A lone tryptophan, set in a loop beside a cluster of arginines, marks this site on a GIY-YIG nuclease family protein from an unclassified Caldivirga. Nearby, glycine-rich loops expose their backbone. The binder is a helical miniprotein of 84 residues. All structures here are computed, and every verdict on binding is a prediction, not a measurement.

Target sequence: MCISSINELGGVGGTYILILRLKNQVRVKVGSLGLVNLPAGYYAYVGSARGGFRARVGRHLKLTLLKEGRLRWHIDYLLMEDSTIIHGIVYVKEAFIEHELAKALARGSGIEAAVLGFGSTDCGCPTHLFRISNEQDPEGLVSLVVRGMGYTANVILCSP

Starting binder: SLLEELKRLVEEGLRAAEEKGNVEKAQKKYAKAYDIMSREEMQKILGKDVVKLFEEAGDVIDAGKLEEMKDMFKKLKKAAEKVQ

Predicted starting complex, target first:
Amino acid sequence: MCISSINELGGVGGTYILILRLKNQVRVKVGSLGLVNLPAGYYAYVGSARGGFRARVGRHLKLTLLKEGRLRWHIDYLLMEDSTIIHGIVYVKEAFIEHELAKALARGSGIEAAVLGFGSTDCGCPTHLFRISNEQDPEGLVSLVVRGMGYTANVILCSP
Amino acid sequence: SLLEELKRLVEEGLRAAEEKGNVEKAQKKYAKAYDIMSREEMQKILGKDVVKLFEEAGDVIDAGKLEEMKDMFKKLKKAAEKVQ
């Protein structure tokens, strides 16, 4: 269970990547983006936790576990879907590099933009949601990108 | 006490936003206050309404829009001051 691991971070914030597993194909209306169709598989969502990982990532975990809550962000619509599981979290302490990380992921081998405009209204990048082709070690692939940028990749894997 | 520390952190976050417009400092103060709020014993002391307010504040604080942050910190301060 990820919640206890996130709780150990205290008041620390930074940039994170949610590693998602969609057990089945998802068709969902994502706010103003309209209808989005996502095949089953692994995905990476890039976000920032300026008010701390515990508050921000904890909110994602709670919404995904309970499948209830307010839908405010694009990611919320996806997390609300029954097929969506948070597989793990890759995070970078005390660095706010969401834009740069999204651009680096877009260039990563085995990582492709999933939905243009997803979560990226303010940063000018094409998307913050990516599909990961490596089903055996999706967090490892993302961590490689983070380390290639010169940052420490911290990984928390979640149990279903 | 942890309750007094939580109240102090909320007030410091509000002051950072009001007096200096320091969004980053206010965000860090919120993160530390949230750490205290999230402890099981503290949630019992604060009550469900205050806990829910702290949880809802996260989206506003993360967005970093100064006027909305000030308003949210004022709500948090008022709610926390009612707790004994």

The binder meets the site with helices 2 and 4. Each step makes one or more substitutions in the best design so far, called the incumbent.

Step 1 combines Y34R, D35E and S38G on helix 2. Tyr34 rests against the target's Arg54 and Ala55, Asp35 touches its Gly10 and forms a salt bridge with Arg54, and Ser38 hydrogen-bonds to that same arginine. The trio is predicted to weaken binding greatly, and no reliable complex emerges. A new positive charge beside Arg54 and a lost hydroxyl may both contribute, but their effects cannot be separated.

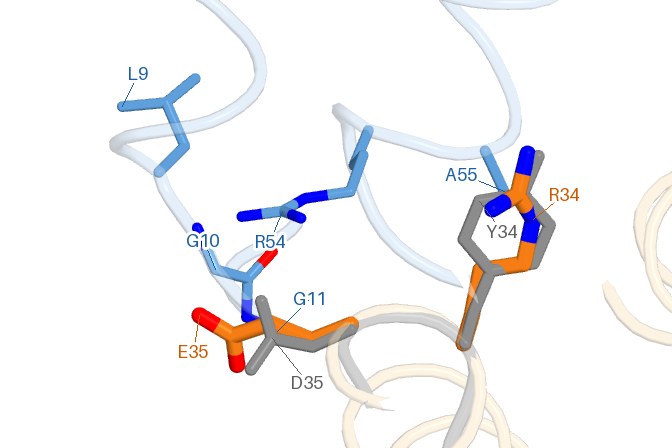
Y34R and D35E are overlaid on the incumbent's pose near target Gly10, Arg54 and Ala55, with old side chains gray, new ones orange and target residues blue. Each close-up shows one of several predicted models, with close polar atoms joined by dashes; the description keeps to bonds found in a majority of the models.

Step 2, E55R, replaces a helix 4 glutamate that pairs with the target's Lys62. Predicted binding weakens sharply, leaving the binder without a dependable placement. The charge reversal probably turns attraction into repulsion.

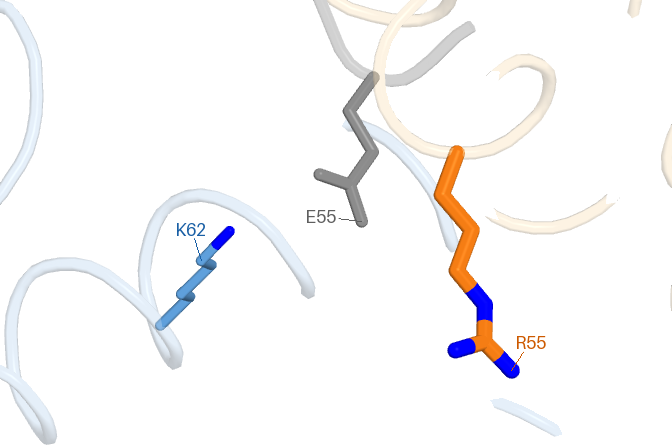
E55R is shown beside target Lys62.

Step 3 tries D35W, at the aspartate between the target's Gly10 and Arg54. This is predicted to weaken binding severely. The resulting pose is uncertain, but an indole is plausibly too bulky to sit so near the target's backbone.

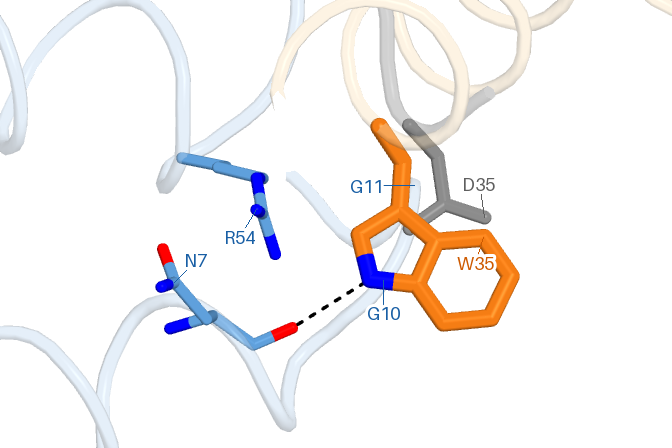
D35W appears with target Asn7, Gly10, Gly11 and Arg54.

In step 4, A31H changes a helix 2 alanine lying against the target's Gly11 and Gly51. Binding is predicted to become much weaker, with no convincing docked arrangement. Glycines let a helix approach closely, which likely leaves room for a methyl group but not a ring.

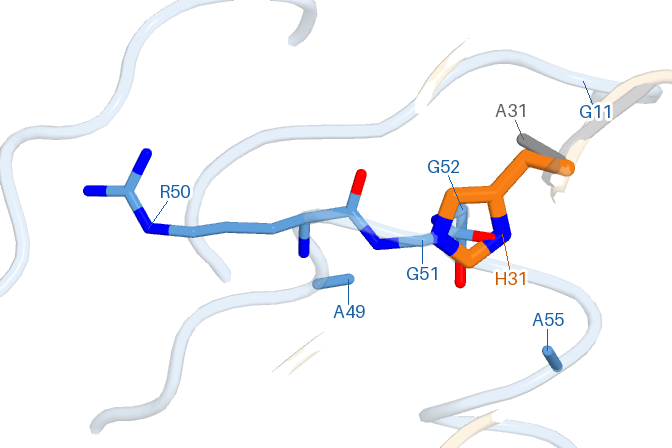
A31H is laid onto the incumbent's pose near target Gly11 and Gly51.

Step 5 makes Y30Q, where a helix 2 tyrosine covers the target's Gly51. The substitution is predicted to weaken binding greatly, and the new contacts cannot be read reliably. Flexible glutamine may be a poor replacement for a flat phenol against exposed backbone.

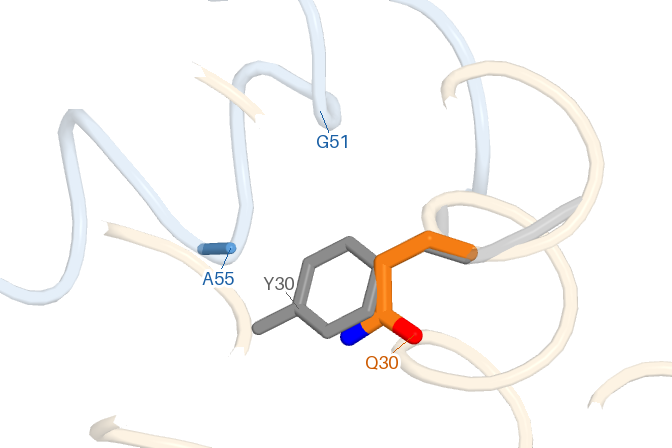
Y30Q is superimposed on the incumbent's pose by target Gly51 and Ala55.

Step 6, A31L, returns to the alanine facing the target's Gly11 and Gly51. Predicted binding is far weaker, and no clear pose forms. Hydrophobic leucine fares like polar histidine, suggesting that size is the difficulty.

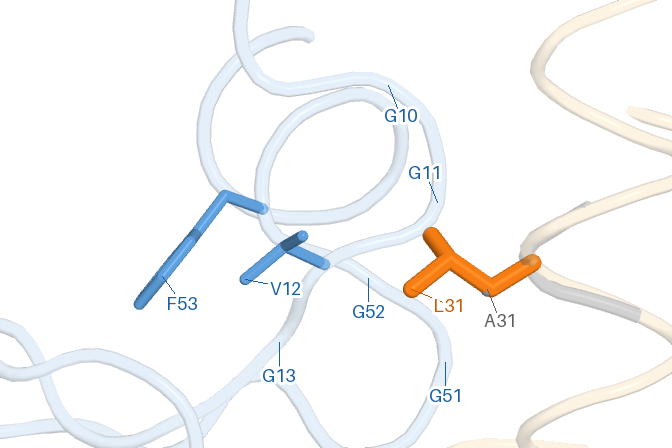
A31L is overlaid on the incumbent's pose between the target loops bearing Gly11 and Gly51.

Step 7, S38T, adds a methyl group to the serine that hydrogen-bonds to the target's Arg54. It is predicted to weaken binding. Threonine keeps the bond, so the contacts do not explain the loss, although branching next to the backbone generally suits a helix poorly.

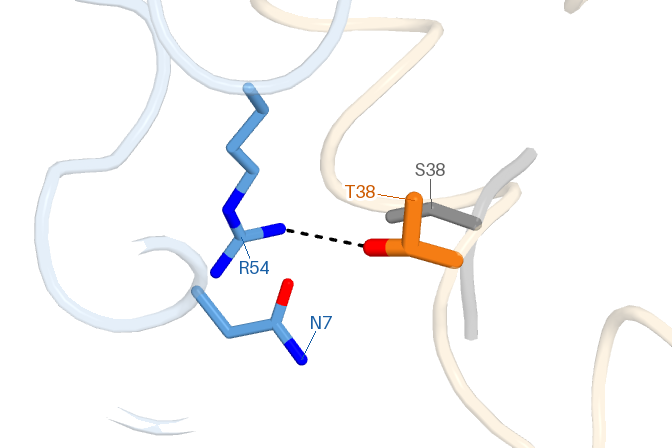
S38T is shown with target Asn7 and Arg54.

Step 8, Y34W, exchanges the aromatic ring lying on the target's Arg54 and Ala55. A large weakening of binding is predicted, without a trustworthy complex. This patch of target helix may fit tyrosine's shape and hydroxyl too specifically to accept an indole.

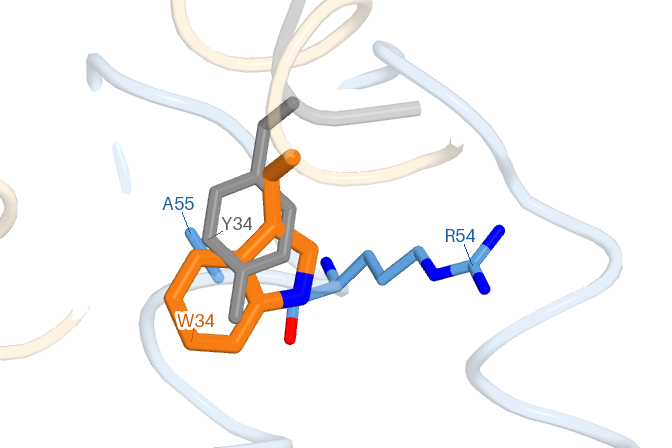
Y34W appears beside target Arg54 and Ala55.

Step 9 makes L2K on helix 1, where the leucine has no lasting contact with the target. This is predicted to strengthen binding, and the variant replaces the starting design as incumbent. The binder's Lys2 makes no steady contact either, so the interface offers no explanation.

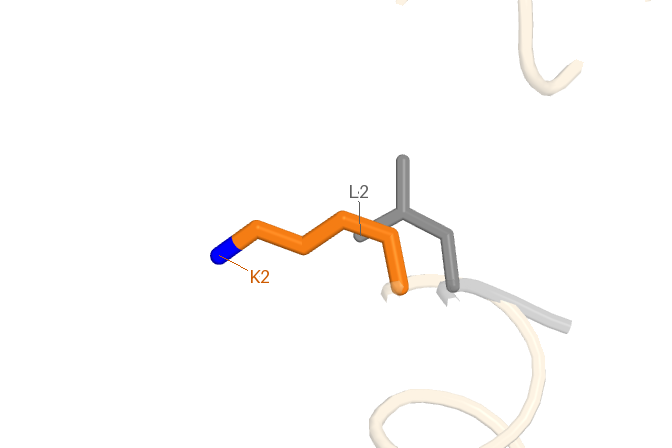
L2K is shown with no target residue near enough to draw.

Step 10 is D35N. In the incumbent, this aspartate touches the target's Gly10 and Gly11 and pairs with its Arg54. Binding is predicted to strengthen, and Asn35 is carried forward with Lys2. The amide gives up the salt bridge but still leans on Arg54, and it hydrogen-bonds to the backbone of Gly11. Elsewhere, binder Lys32 reaches target Val12 and binder Ser38 bonds to target Asn7, while binder Asp59 loses its hydrogen bond to the target's tryptophan, Trp73. Asparagine probably suits the position because it keeps aspartate's size while adding a hydrogen-bond donor.

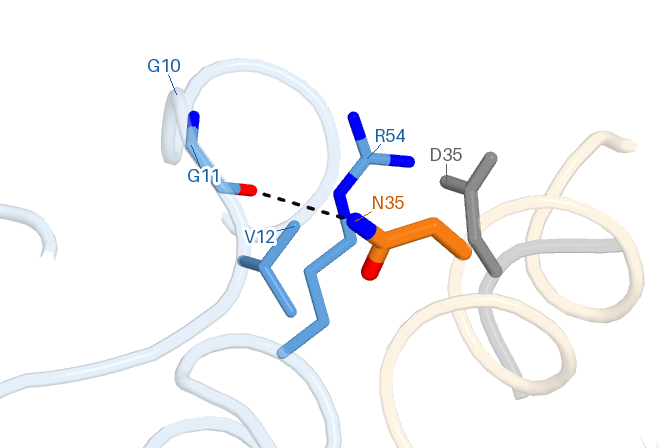
D35N is shown among target Gly10, Gly11, Val12 and Arg54.

Step 11 introduces A63E at a helix 4 alanine with no regular target partner. It is predicted to weaken binding greatly. The glutamate forms a salt bridge with target Arg72, and binder Asp62 gains contact with target Ala49. On helix 2, however, Asn35 now only touches the target's Gly11 without bonding to it, and the links to target Val12 and Asn7 disappear. In this setting, a gain on one helix may shift the other out of place.

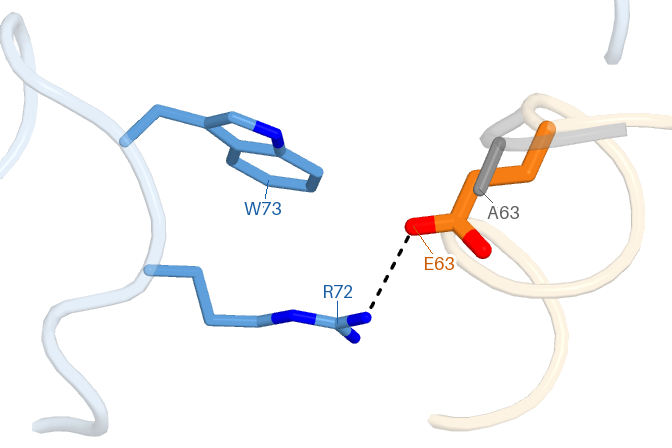
A63E appears with target Arg72 and Trp73.

Step 12 combines Y30I, E55K and D62L. Tyr30 covers target Gly51, Glu55 pairs with target Lys62, and Asp62, on helix 4, hydrogen-bonds to the backbone of target Arg50 and Gly51 while pairing with Arg56. Together they are predicted to weaken binding severely, leaving no credible pose. Leucine cannot make aspartate's polar bonds, and the charge reversal recalls step 2, but no single cause is isolated.

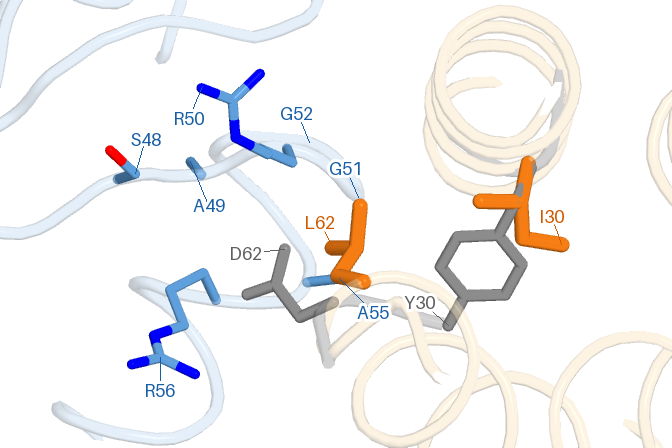
D62L and Y30I are laid onto the incumbent's pose near target Arg50, Gly51 and Arg56.

Step 13, Y30G, removes the side chain lying over the target's Gly51. Predicted binding weakens steeply, and the binder's placement becomes uncertain. Glycine offers no replacement surface and may also loosen helix 2.

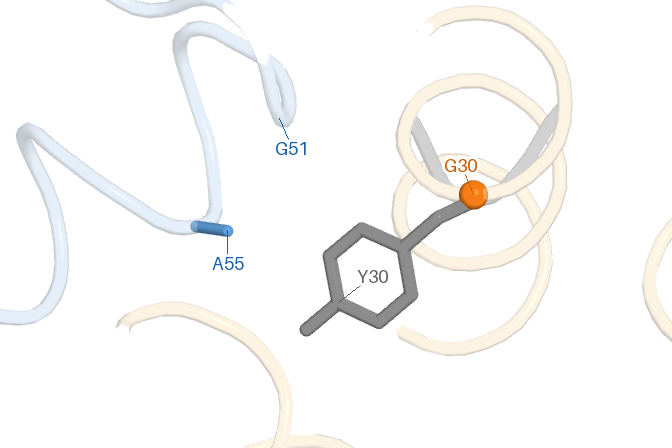
Y30G is overlaid on the incumbent's pose beside target Gly51 and Ala55.

Step 14 brings together K28Y, Y34S and D62M. Lys28, on helix 2, only grazes the target's Val12, Arg50 and Glu94. Tyr34 lies on target Arg54 and Ala55, and Asp62 holds target Arg56 and the backbone of Arg50 and Gly51. The set is predicted to weaken binding greatly and yields no reliable complex. Losing the ring and the carboxylate seems likelier to matter than the peripheral change, though this step cannot show it.

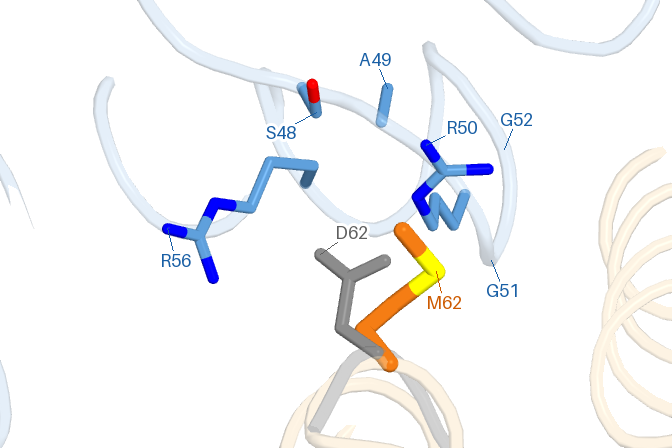
D62M is superimposed on the incumbent's pose near target Arg50, Gly51 and Arg56.

Step 15, D59Q, alters a helix 4 aspartate that sits against the target's Arg59 and Trp73, forming a salt bridge with the arginine. Much weaker binding is predicted, with no settled pose. A longer, neutral side chain presumably complements this positive patch poorly.

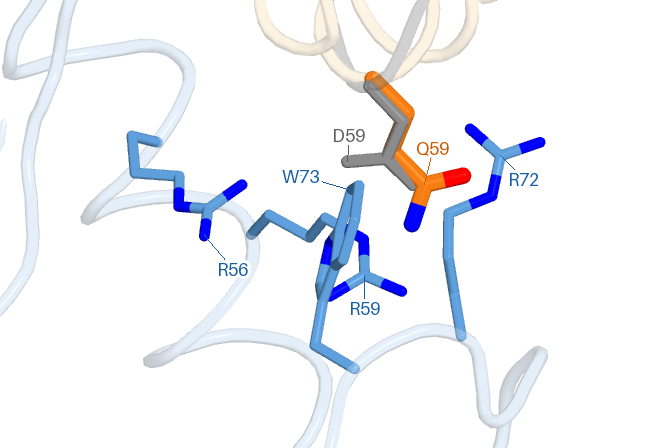
D59Q is shown among target Arg56, Arg59, Arg72 and Trp73.

Step 16 applies Q27A, Y30F and Y34R along helix 2. Gln27 touches target Arg50, Tyr30 target Gly51, and Tyr34 target Arg54 and Ala55. The combination is predicted to weaken binding sharply, and its contacts remain unresolved. As in step 1, an arginine facing Arg54 is a suspect, but the lost amide or the missing hydroxyl at position 30 could also matter.

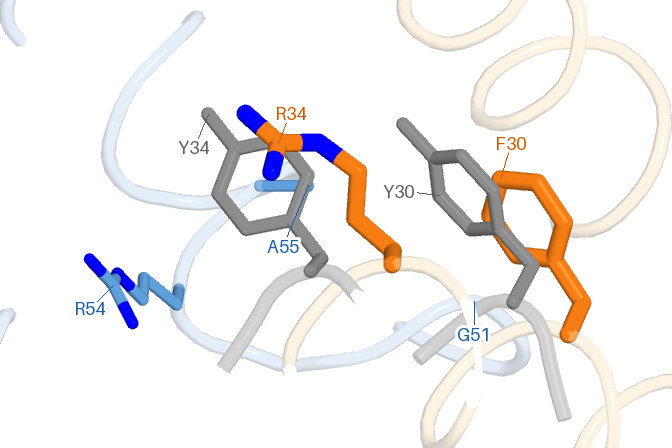
Y34R and Y30F appear with target Gly51, Arg54 and Ala55.

Step 17 joins K20H on helix 1 with G58I and A63E on helix 4. None of the old residues touches the target steadily. The set is predicted to strengthen binding and becomes the incumbent. Ile58 nestles against the target's Ala55, Arg56 and Arg59, Glu63 pairs with its Arg72 and touches Trp73, and His20 makes no steady contact. Binder Asn35 now lies against target Gly10 and Gly11 and hydrogen-bonds to Arg54 instead of Gly11, while the links to target Val12 and Asn7 are lost. Since A63E alone was unfavorable, its companions appear to make the difference. Isoleucine filling the space left by glycine is a plausible reason, but it is never tested separately.

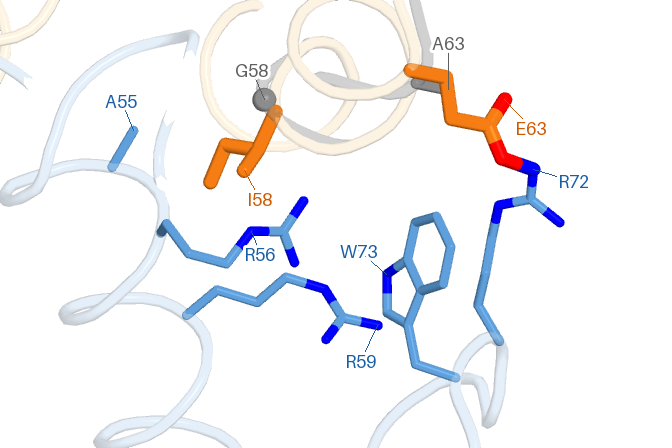
G58I and A63E are shown with target Ala55, Arg56, Arg59, Arg72 and Trp73.

This incumbent is the best design overall. It carries L2K, K20H, D35N, G58I and A63E, has a confidently modelled interface, and is predicted to bind far more strongly than the start.

Final binder: SKLEELKRLVEEGLRAAEEHGNVEKAQKKYAKAYNIMSREEMQKILGKDVVKLFEEAIDVIDEGKLEEMKDMFKKLKKAAEKVQ

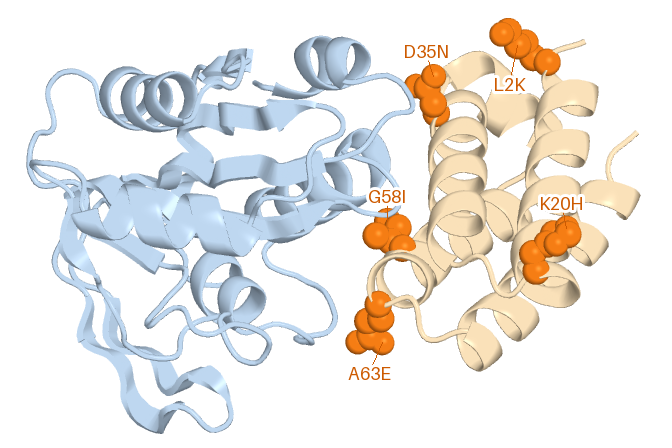
The whole final complex shows the target in pale blue and the binder in pale orange, with side chains that differ from the start as orange spheres.

For this target, the predictions favor an acidic helix 4: Glu55 facing target Lys62, Asp59 among target Arg56, Arg59 and Trp73, and Asp62 linking target Arg56 with the backbone of Arg50 and Gly51. Hydrophobic Ile58 and acidic Glu63 extend that face, though they are supported only as a set with His20.

On helix 2, the predictions favor tyrosines at positions 30 and 34, lying on target Gly51 and on Arg54 and Ala55, with Gln27 resting on target Arg50. Compact side chains do best around them: alanine at 31, asparagine at 35 and serine at 38. They argue against bulk beside the glycine loops, replacing either tyrosine, stripping acids from helix 4, or pointing positive charge at the target's Lys62. An added salt bridge is no guarantee of stronger predicted binding, and is best judged by what happens across the whole interface.